# A helical minibinder on the type 1 pilus tip

The starting design is an 81-residue minibinder that lays its first and third helices across a type 1 pili tip component from Gammaproteobacteria. Structures are computed, and every verdict on binding comes from a prediction of the interface, not a measurement.

The target: MAHTPLAKLLEQWEQQAATKEDQQALTCTINTADHIRLKALASTYNLSLDEVITALLHTSLNEIEQQMPYVPGTHVIRVEDGENIYEDIGPMPRYLAAQKSLNNK

The starting binder: GPLTPAQEVQVEAGERIVRAIDRLAEQSGAPELLFDDLLAVIKEMSPVDELDERMLKYYFKFHHPRLQRRYERLLRRRAAQ

Structure prediction before any mutation:
Amino acid sequence: MAHTPLAKLLEQWEQQAATKEDQQALTCTINTADHIRLKALASTYNLSLDEVITALLHTSLNEIEQQMPYVPGTHVIRVEDGENIYEDIGPMPRYLAAQKSLNNK
Amino acid sequence: GPLTPAQEVQVEAGERIVRAIDRLAEQSGAPELLFDDLLAVIKEMSPVDELDERMLKYYFKFHHPRLQRRYERLLRRRAAQ
Repeated sequence: MAHTPLAKLLEQWEQQAATKEDQQALTCTINTADHIRLKALASTYNLSLDEVITALLHTSLNEIEQQMPYVPGTHVIRVEDGENIYEDIGPMPRYLAAQKSLNNK
Repeated sequence: GPLTPAQEVQVEAGERIVRAIDRLAEQSGAPELLFDDLLAVIKEMSPVDELDERMLKYYFKFHHPRLQRRYERLLRRRAAQ
């Protein structure tokens, strides 16, 4: 009973509905040459254009975060074991703070 | 004056890490401070969302030598008791 074809279909629909609730539509204008490259990738790997763009964005965002440098400033933010810890004035603390603010909206 | 949001996230990460190092040193005999061990202790002490975890990992990466020295010092104190 719990493993009938209809029960499995209902589980799949619940998963799909949850996934859609965790997604946002994005509209943008891009270079025609880039649009063609994206279509070529989709055709090559038998993927939809949406699947290609979604995966590239996710991967690129992760890579950008990996490249963010630590940049020590001049302001002391903490003292640990008698040593001054200077503020990181690089992009990562600002980026994460911005994300936190956007998530609270 | 009040901290900016960017200052708050890094100050909070440092405070959570140092408190967790102190707890970990009371219960662990491992000689090396590993982020996964530390994160497990932090999660026992307070909620950690995805953004918290990324900031904690980032802080640990760039302050690791100092954090390791604190951990080793605490292990030595415990062994001398």

Helix 1 rests against the target's Ile77, Arg78, Glu87, Asp88 and Pro93. Helix 3 runs from the target's helices, around Glu65 and Leu96, past Tyr70 to an acidic patch formed by Glu80, Asp81 and Glu83. Each mutant is compared with the working design, the best so far, and every swap is in the binder.

## The middle of the interface

What does Y59V do? Tyr59 hydrogen-bonds to the target's Glu80. The modelled interaction stays about the same. Valine makes no lasting contact, while the binder's Met55 picks up target Pro93, so the hydrogen bond looks dispensable.

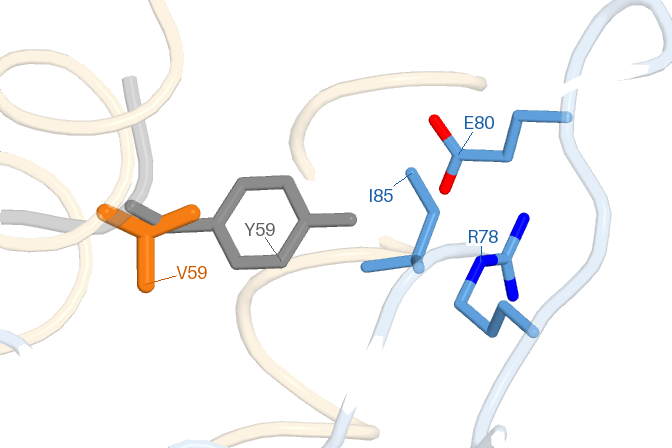
Y59V near target Arg78, Glu80 and Ile85, with the old side chain gray, the new one orange and target residues blue. Each close-up shows one of several predicted models, with close polar atoms joined by dashes; the discussion ignores those that don't recur across predictions.

How about A6F with Y58Q? Ala6 sits against target Pro93 and Arg94, while Tyr58 touches Tyr70 and Met92 and hydrogen-bonds to Asp88. The modelled interaction gets much weaker, and the binder can no longer be placed reliably. Phenylalanine may crowd a snug site, or glutamine may replace the ring poorly; either could be responsible.

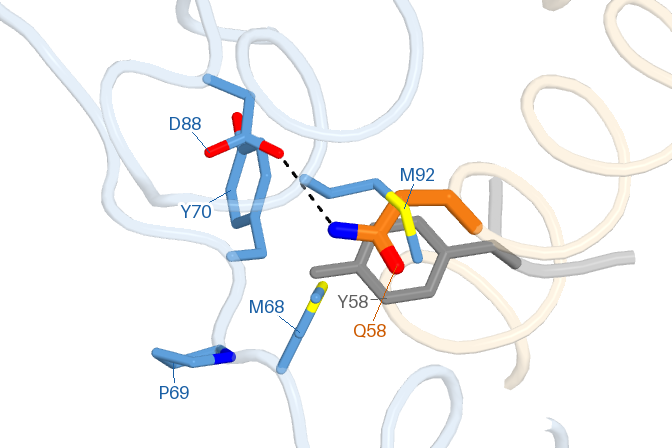
Y58Q beside target Tyr70, Asp88 and Met92.

What happens with Q10R? Gln10 lies among target Ile77, Glu87, Asp88 and Pro93, hydrogen-bonding to the Asp88 backbone. This swap weakens the modelled interaction. Arginine bonds to the target's Tyr86 backbone instead and leaves Ile77 and Glu87. Despite the nearby acids, it may be too long to sit well.

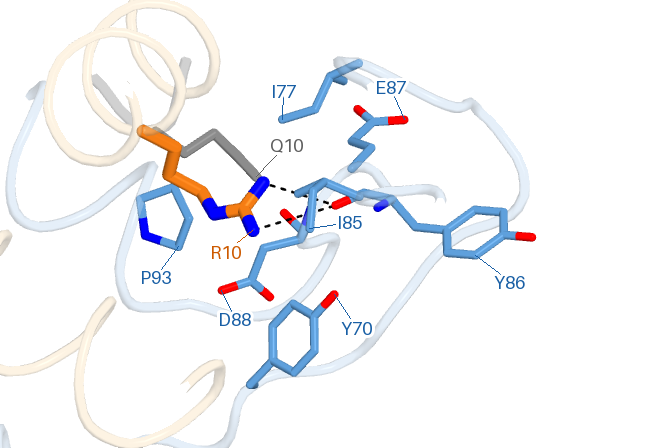
Q10R among target Ile77, Tyr86, Glu87 and Asp88.

And E15F? Glu15 forms a salt bridge with the target's Arg78. The modelled interaction becomes far weaker, with no dependable binding arrangement. Phenylalanine cannot pair with a positive charge, which suggests the bridge helps anchor helix 1, though the ring's bulk could also hurt.

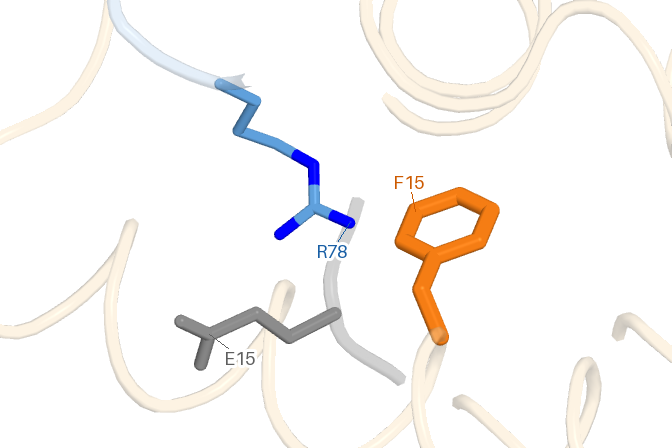
E15F, overlaid on the earlier design's pose, beside target Arg78.

Where does Y58K lead? It replaces the ring touching target Tyr70, Asp88 and Met92. Little changes in the modelled interaction. Lysine keeps Met92 and hydrogen-bonds to the target backbone at Glu65, Gln66 and Met68, apparently a fair exchange. The working design keeps tyrosine.

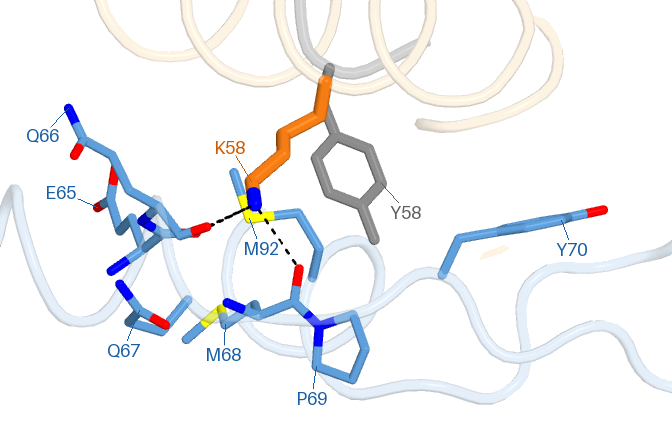
Y58K with target Glu65, Gln66, Met68 and Met92.

What about Q10V with R66E? Gln10 holds the target's Asp88 backbone, and Arg66 lies against target Glu83 and Ile85. Together the swaps leave the modelled interaction much weaker. Val10 touches only Pro93, Glu66 brings negative charge close to Glu83, and the binder's Glu15 loses its salt bridge. Lost hydrogen bonding and repulsion are both plausible causes.

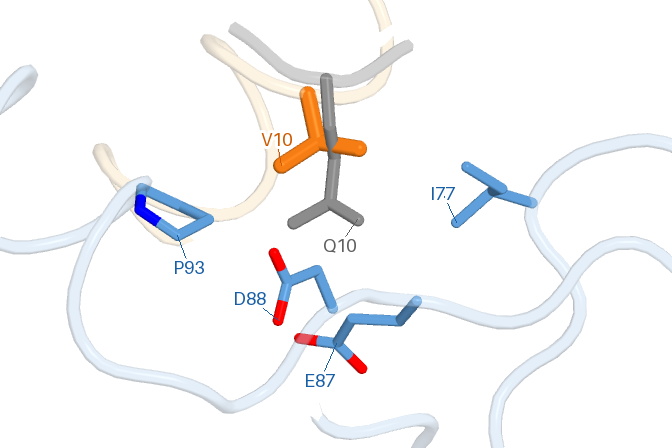
Q10V near target Ile77, Glu87, Asp88 and Pro93.

How does Q10E fare? Here the glutamine bonded to the target's Asp88 backbone becomes an acid of nearly the same shape. The modelled interaction gets stronger, and Glu10 enters the working design. It keeps that bond and still touches Glu87 and Asp88, while the binder's Gln7 gains target Ile77. These contacts do not readily explain why an acid is favored among acids.

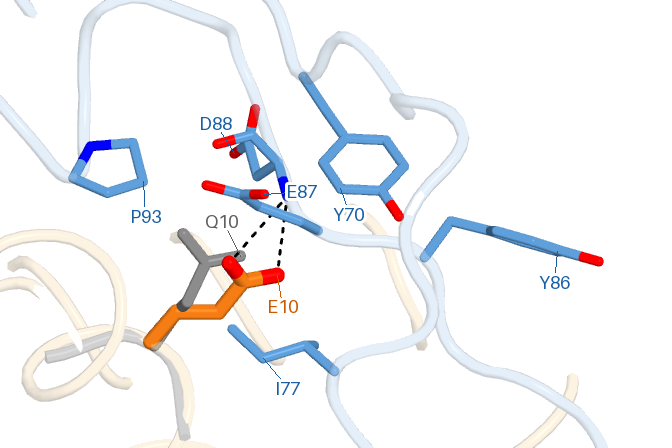
Q10E beside target Ile77, Glu87 and Asp88.

## Along helix 3

What does Y58H change? Tyr58 now hydrogen-bonds to the target's Pro69 and Tyr70 backbone as well as Asp88, and still touches Met92. The modelled interaction holds level, so tyrosine stays. Histidine retains the Asp88 bond and the Met92 contact, which seems to be enough.

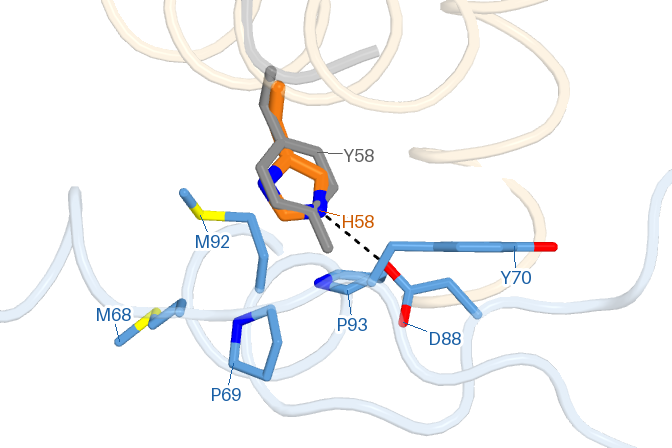
Y58H among target Pro69, Tyr70, Asp88 and Met92.

What follows from R66L with R69K? In the working design, Arg66 forms a salt bridge with target Glu80, and Arg69 with Glu83. The modelled interaction weakens. Lys69 preserves its bridge, whereas Leu66 only rests on Glu83 and Ile85. The binder's Glu15 also loses its bridge to target Arg78, so a wider shift may be involved, and neither swap can be singled out.

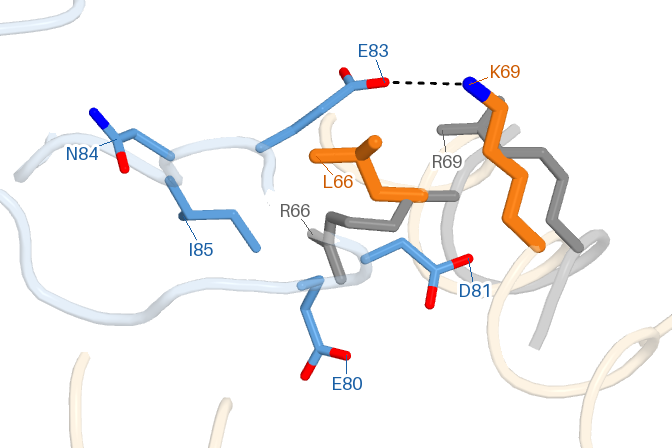
R66L and R69K facing target Glu80, Glu83 and Ile85.

And Y58V? Tyr58 spans the target's Pro69, Tyr70, Asp88 and Met92. This time the modelled interaction is far weaker. Valine touches only Met92. Tyrosine, lysine and histidine all reach a hydrogen-bonding partner from here, which a short nonpolar side chain cannot do, and that probably explains the difference.

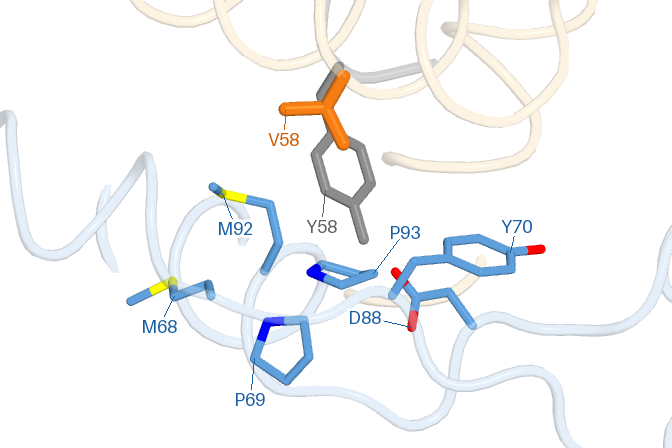
Y58V with target Tyr70, Asp88 and Met92.

What comes of R54N? Arg54 makes a salt bridge with target Glu65 and a hydrogen bond to Gln99. The modelled interaction weakens sharply. Asparagine only grazes Glu65 and Leu96, and likely lacks both the length and the charge to hold this end of the helix.

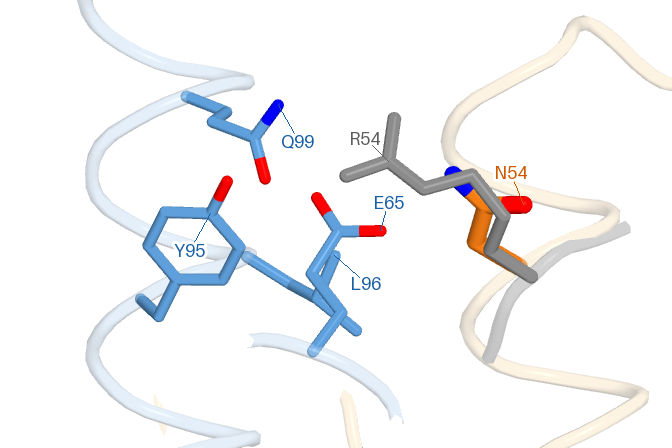
R54N near target Glu65, Leu96 and Gln99.

## Helix 1 and its neighbors

How does G14P play out? Gly14 makes only glancing contact with target Arg78 and Glu80. The result is a much weaker modelled interaction. Proline adds little contact, while the binder's Gln7 and Val11 lose target Ile77 and Glu15 loses its bridge. Proline disrupts helical backbone hydrogen bonding, so it probably distorts helix 1.

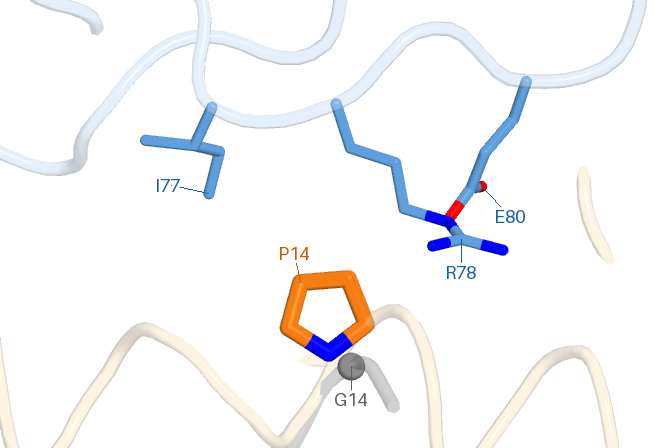
G14P opposite target Ile77, Arg78 and Glu80.

What about E12R? Glu12 just brushes the target's Lys100. The modelled interaction is essentially unchanged. Arginine puts a like charge near Lys100, but at this edge of the interface the side chains may have room to avoid each other.

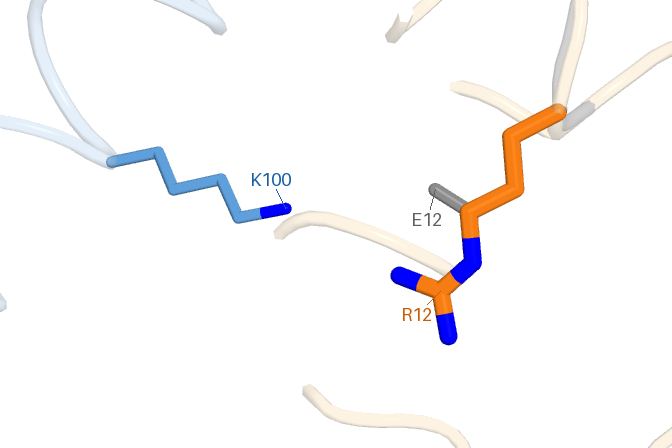
E12R near target Lys100.

What do E10Q and V18T do together? Glu10 bonds to the target's Asp88 backbone, and Val18 rests on target Glu80. The modelled interaction gets weaker. Gln10 keeps the backbone bond and adds Ile77 and Pro93, while Thr18 scarcely reaches the target. Undoing the earlier gain at position 10 probably contributes, though threonine's share is unknown.

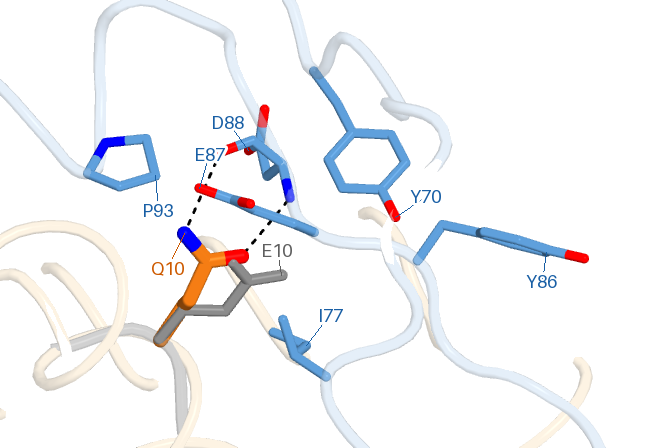
E10Q among target Ile77, Glu87, Asp88 and Pro93.

## The length of helix 3

How does R54K combine with Y58H? Arg54 engages target Glu65 and Gln99, while Tyr58 reaches Pro69, Tyr70, Asp88 and Met92. The pair makes the modelled interaction stronger, and both swaps join the working design. Lys54 keeps the Glu65 salt bridge and lies against Leu96, His58 keeps Asp88 and Met92, and the binder's Met55 gains target Pro93. Y58H alone was neutral, which points to lysine or to the combination; R54K was not tried alone.

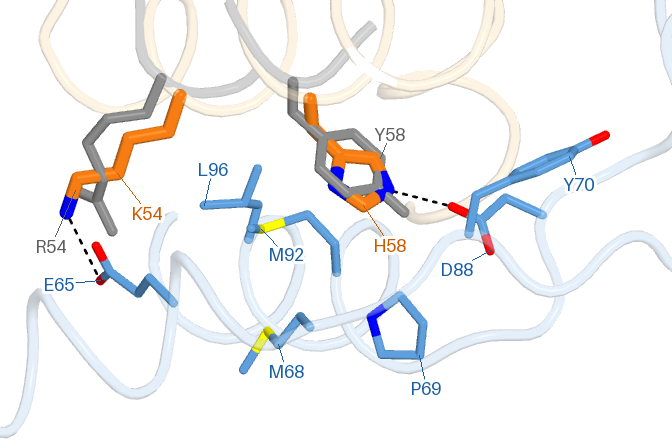
R54K and Y58H with target Glu65, Asp88, Met92 and Leu96.

What happens with L51I and R66E? Leu51 touches target Gln99 and Lys100, and Arg66 forms a salt bridge with Glu80. The modelled interaction hardly moves, and neither swap is kept. Ile51 adds target Leu96, while Glu66 sits against Glu80 and Glu83 without a bridge. Extra packing may offset that loss, or position 66 may simply not need a positive charge.

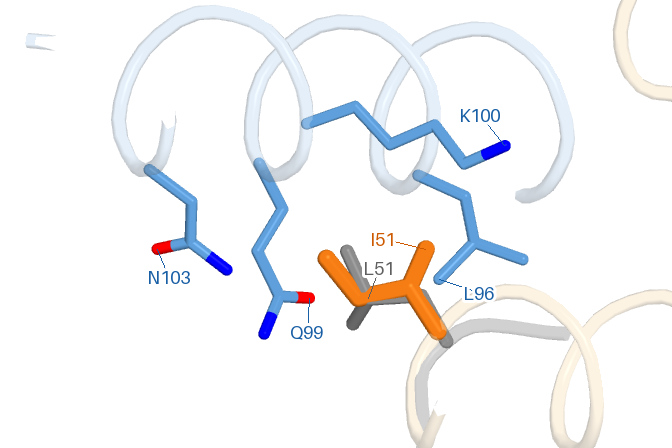
L51I beside target Leu96, Gln99 and Lys100.

Where does K61H land? Lys61 only skims the target's Gln66. The modelled interaction remains as it was. Histidine finds no regular partner, and there was probably little to lose.

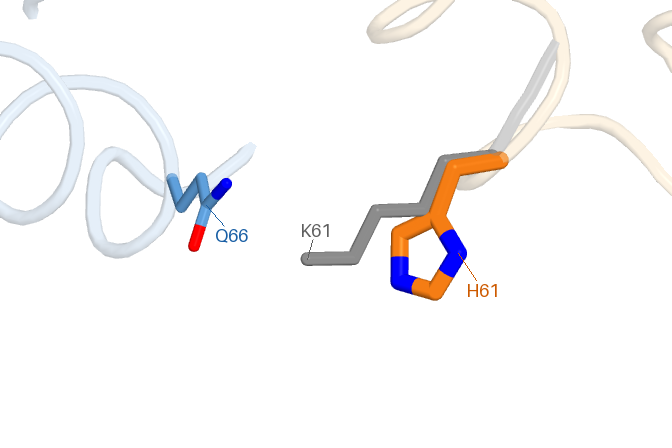
K61H near target Gln66.

And D52E with R73V? Asp52 forms a salt bridge with target Lys100, and Arg73 with Asp81. There is no real change in the modelled interaction, and the working design stands. Neither new residue keeps steady contact, suggesting that these outlying bridges contribute little.

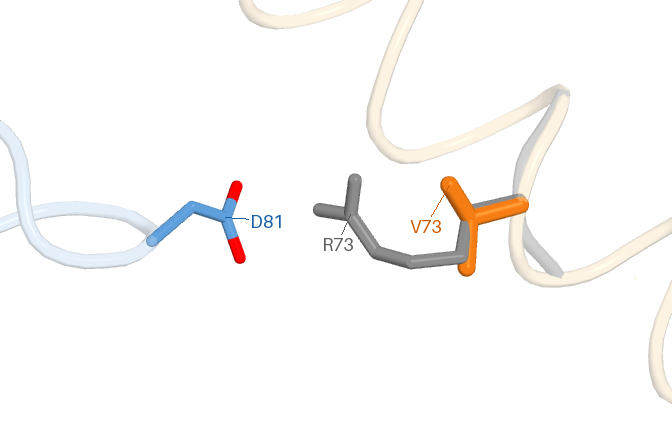
R73V beside target Asp81.

## The complete interface

The best design carries Q10E, R54K and Y58H. Its modelled interaction is far stronger than the starting design's, and its interface is predicted with confidence.

Its sequence: GPLTPAQEVEVEAGERIVRAIDRLAEQSGAPELLFDDLLAVIKEMSPVDELDEKMLKHYFKFHHPRLQRRYERLLRRRAAQ

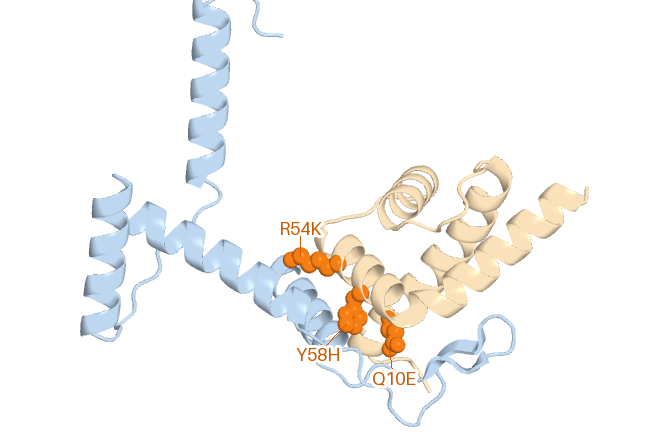
The final complex, with the target pale blue, the binder pale orange and side chains that differ from the start as orange spheres.

On helix 1, the predictions favor glutamate at binder position 10, bonded to the target's Asp88 backbone, and Glu15 paired with target Arg78. On helix 3, they favor a long, positive side chain at 54 for target Glu65. Position 58 appears to need a side chain that touches target Met92 and reaches a hydrogen-bonding partner. Lysine at 54 with histidine at 58 does best.

The predictions argue against arginine at 10, proline at 14, phenylalanine at 15, asparagine at 54 and valine at 58. Binder positions 12, 52, 59, 61 and 73 tolerate the swaps tried, and the evidence at 66 is mixed. What this target seems to want is an unbroken helix 1, with side chains on both helices that have the length and polarity to reach its main anchoring sites.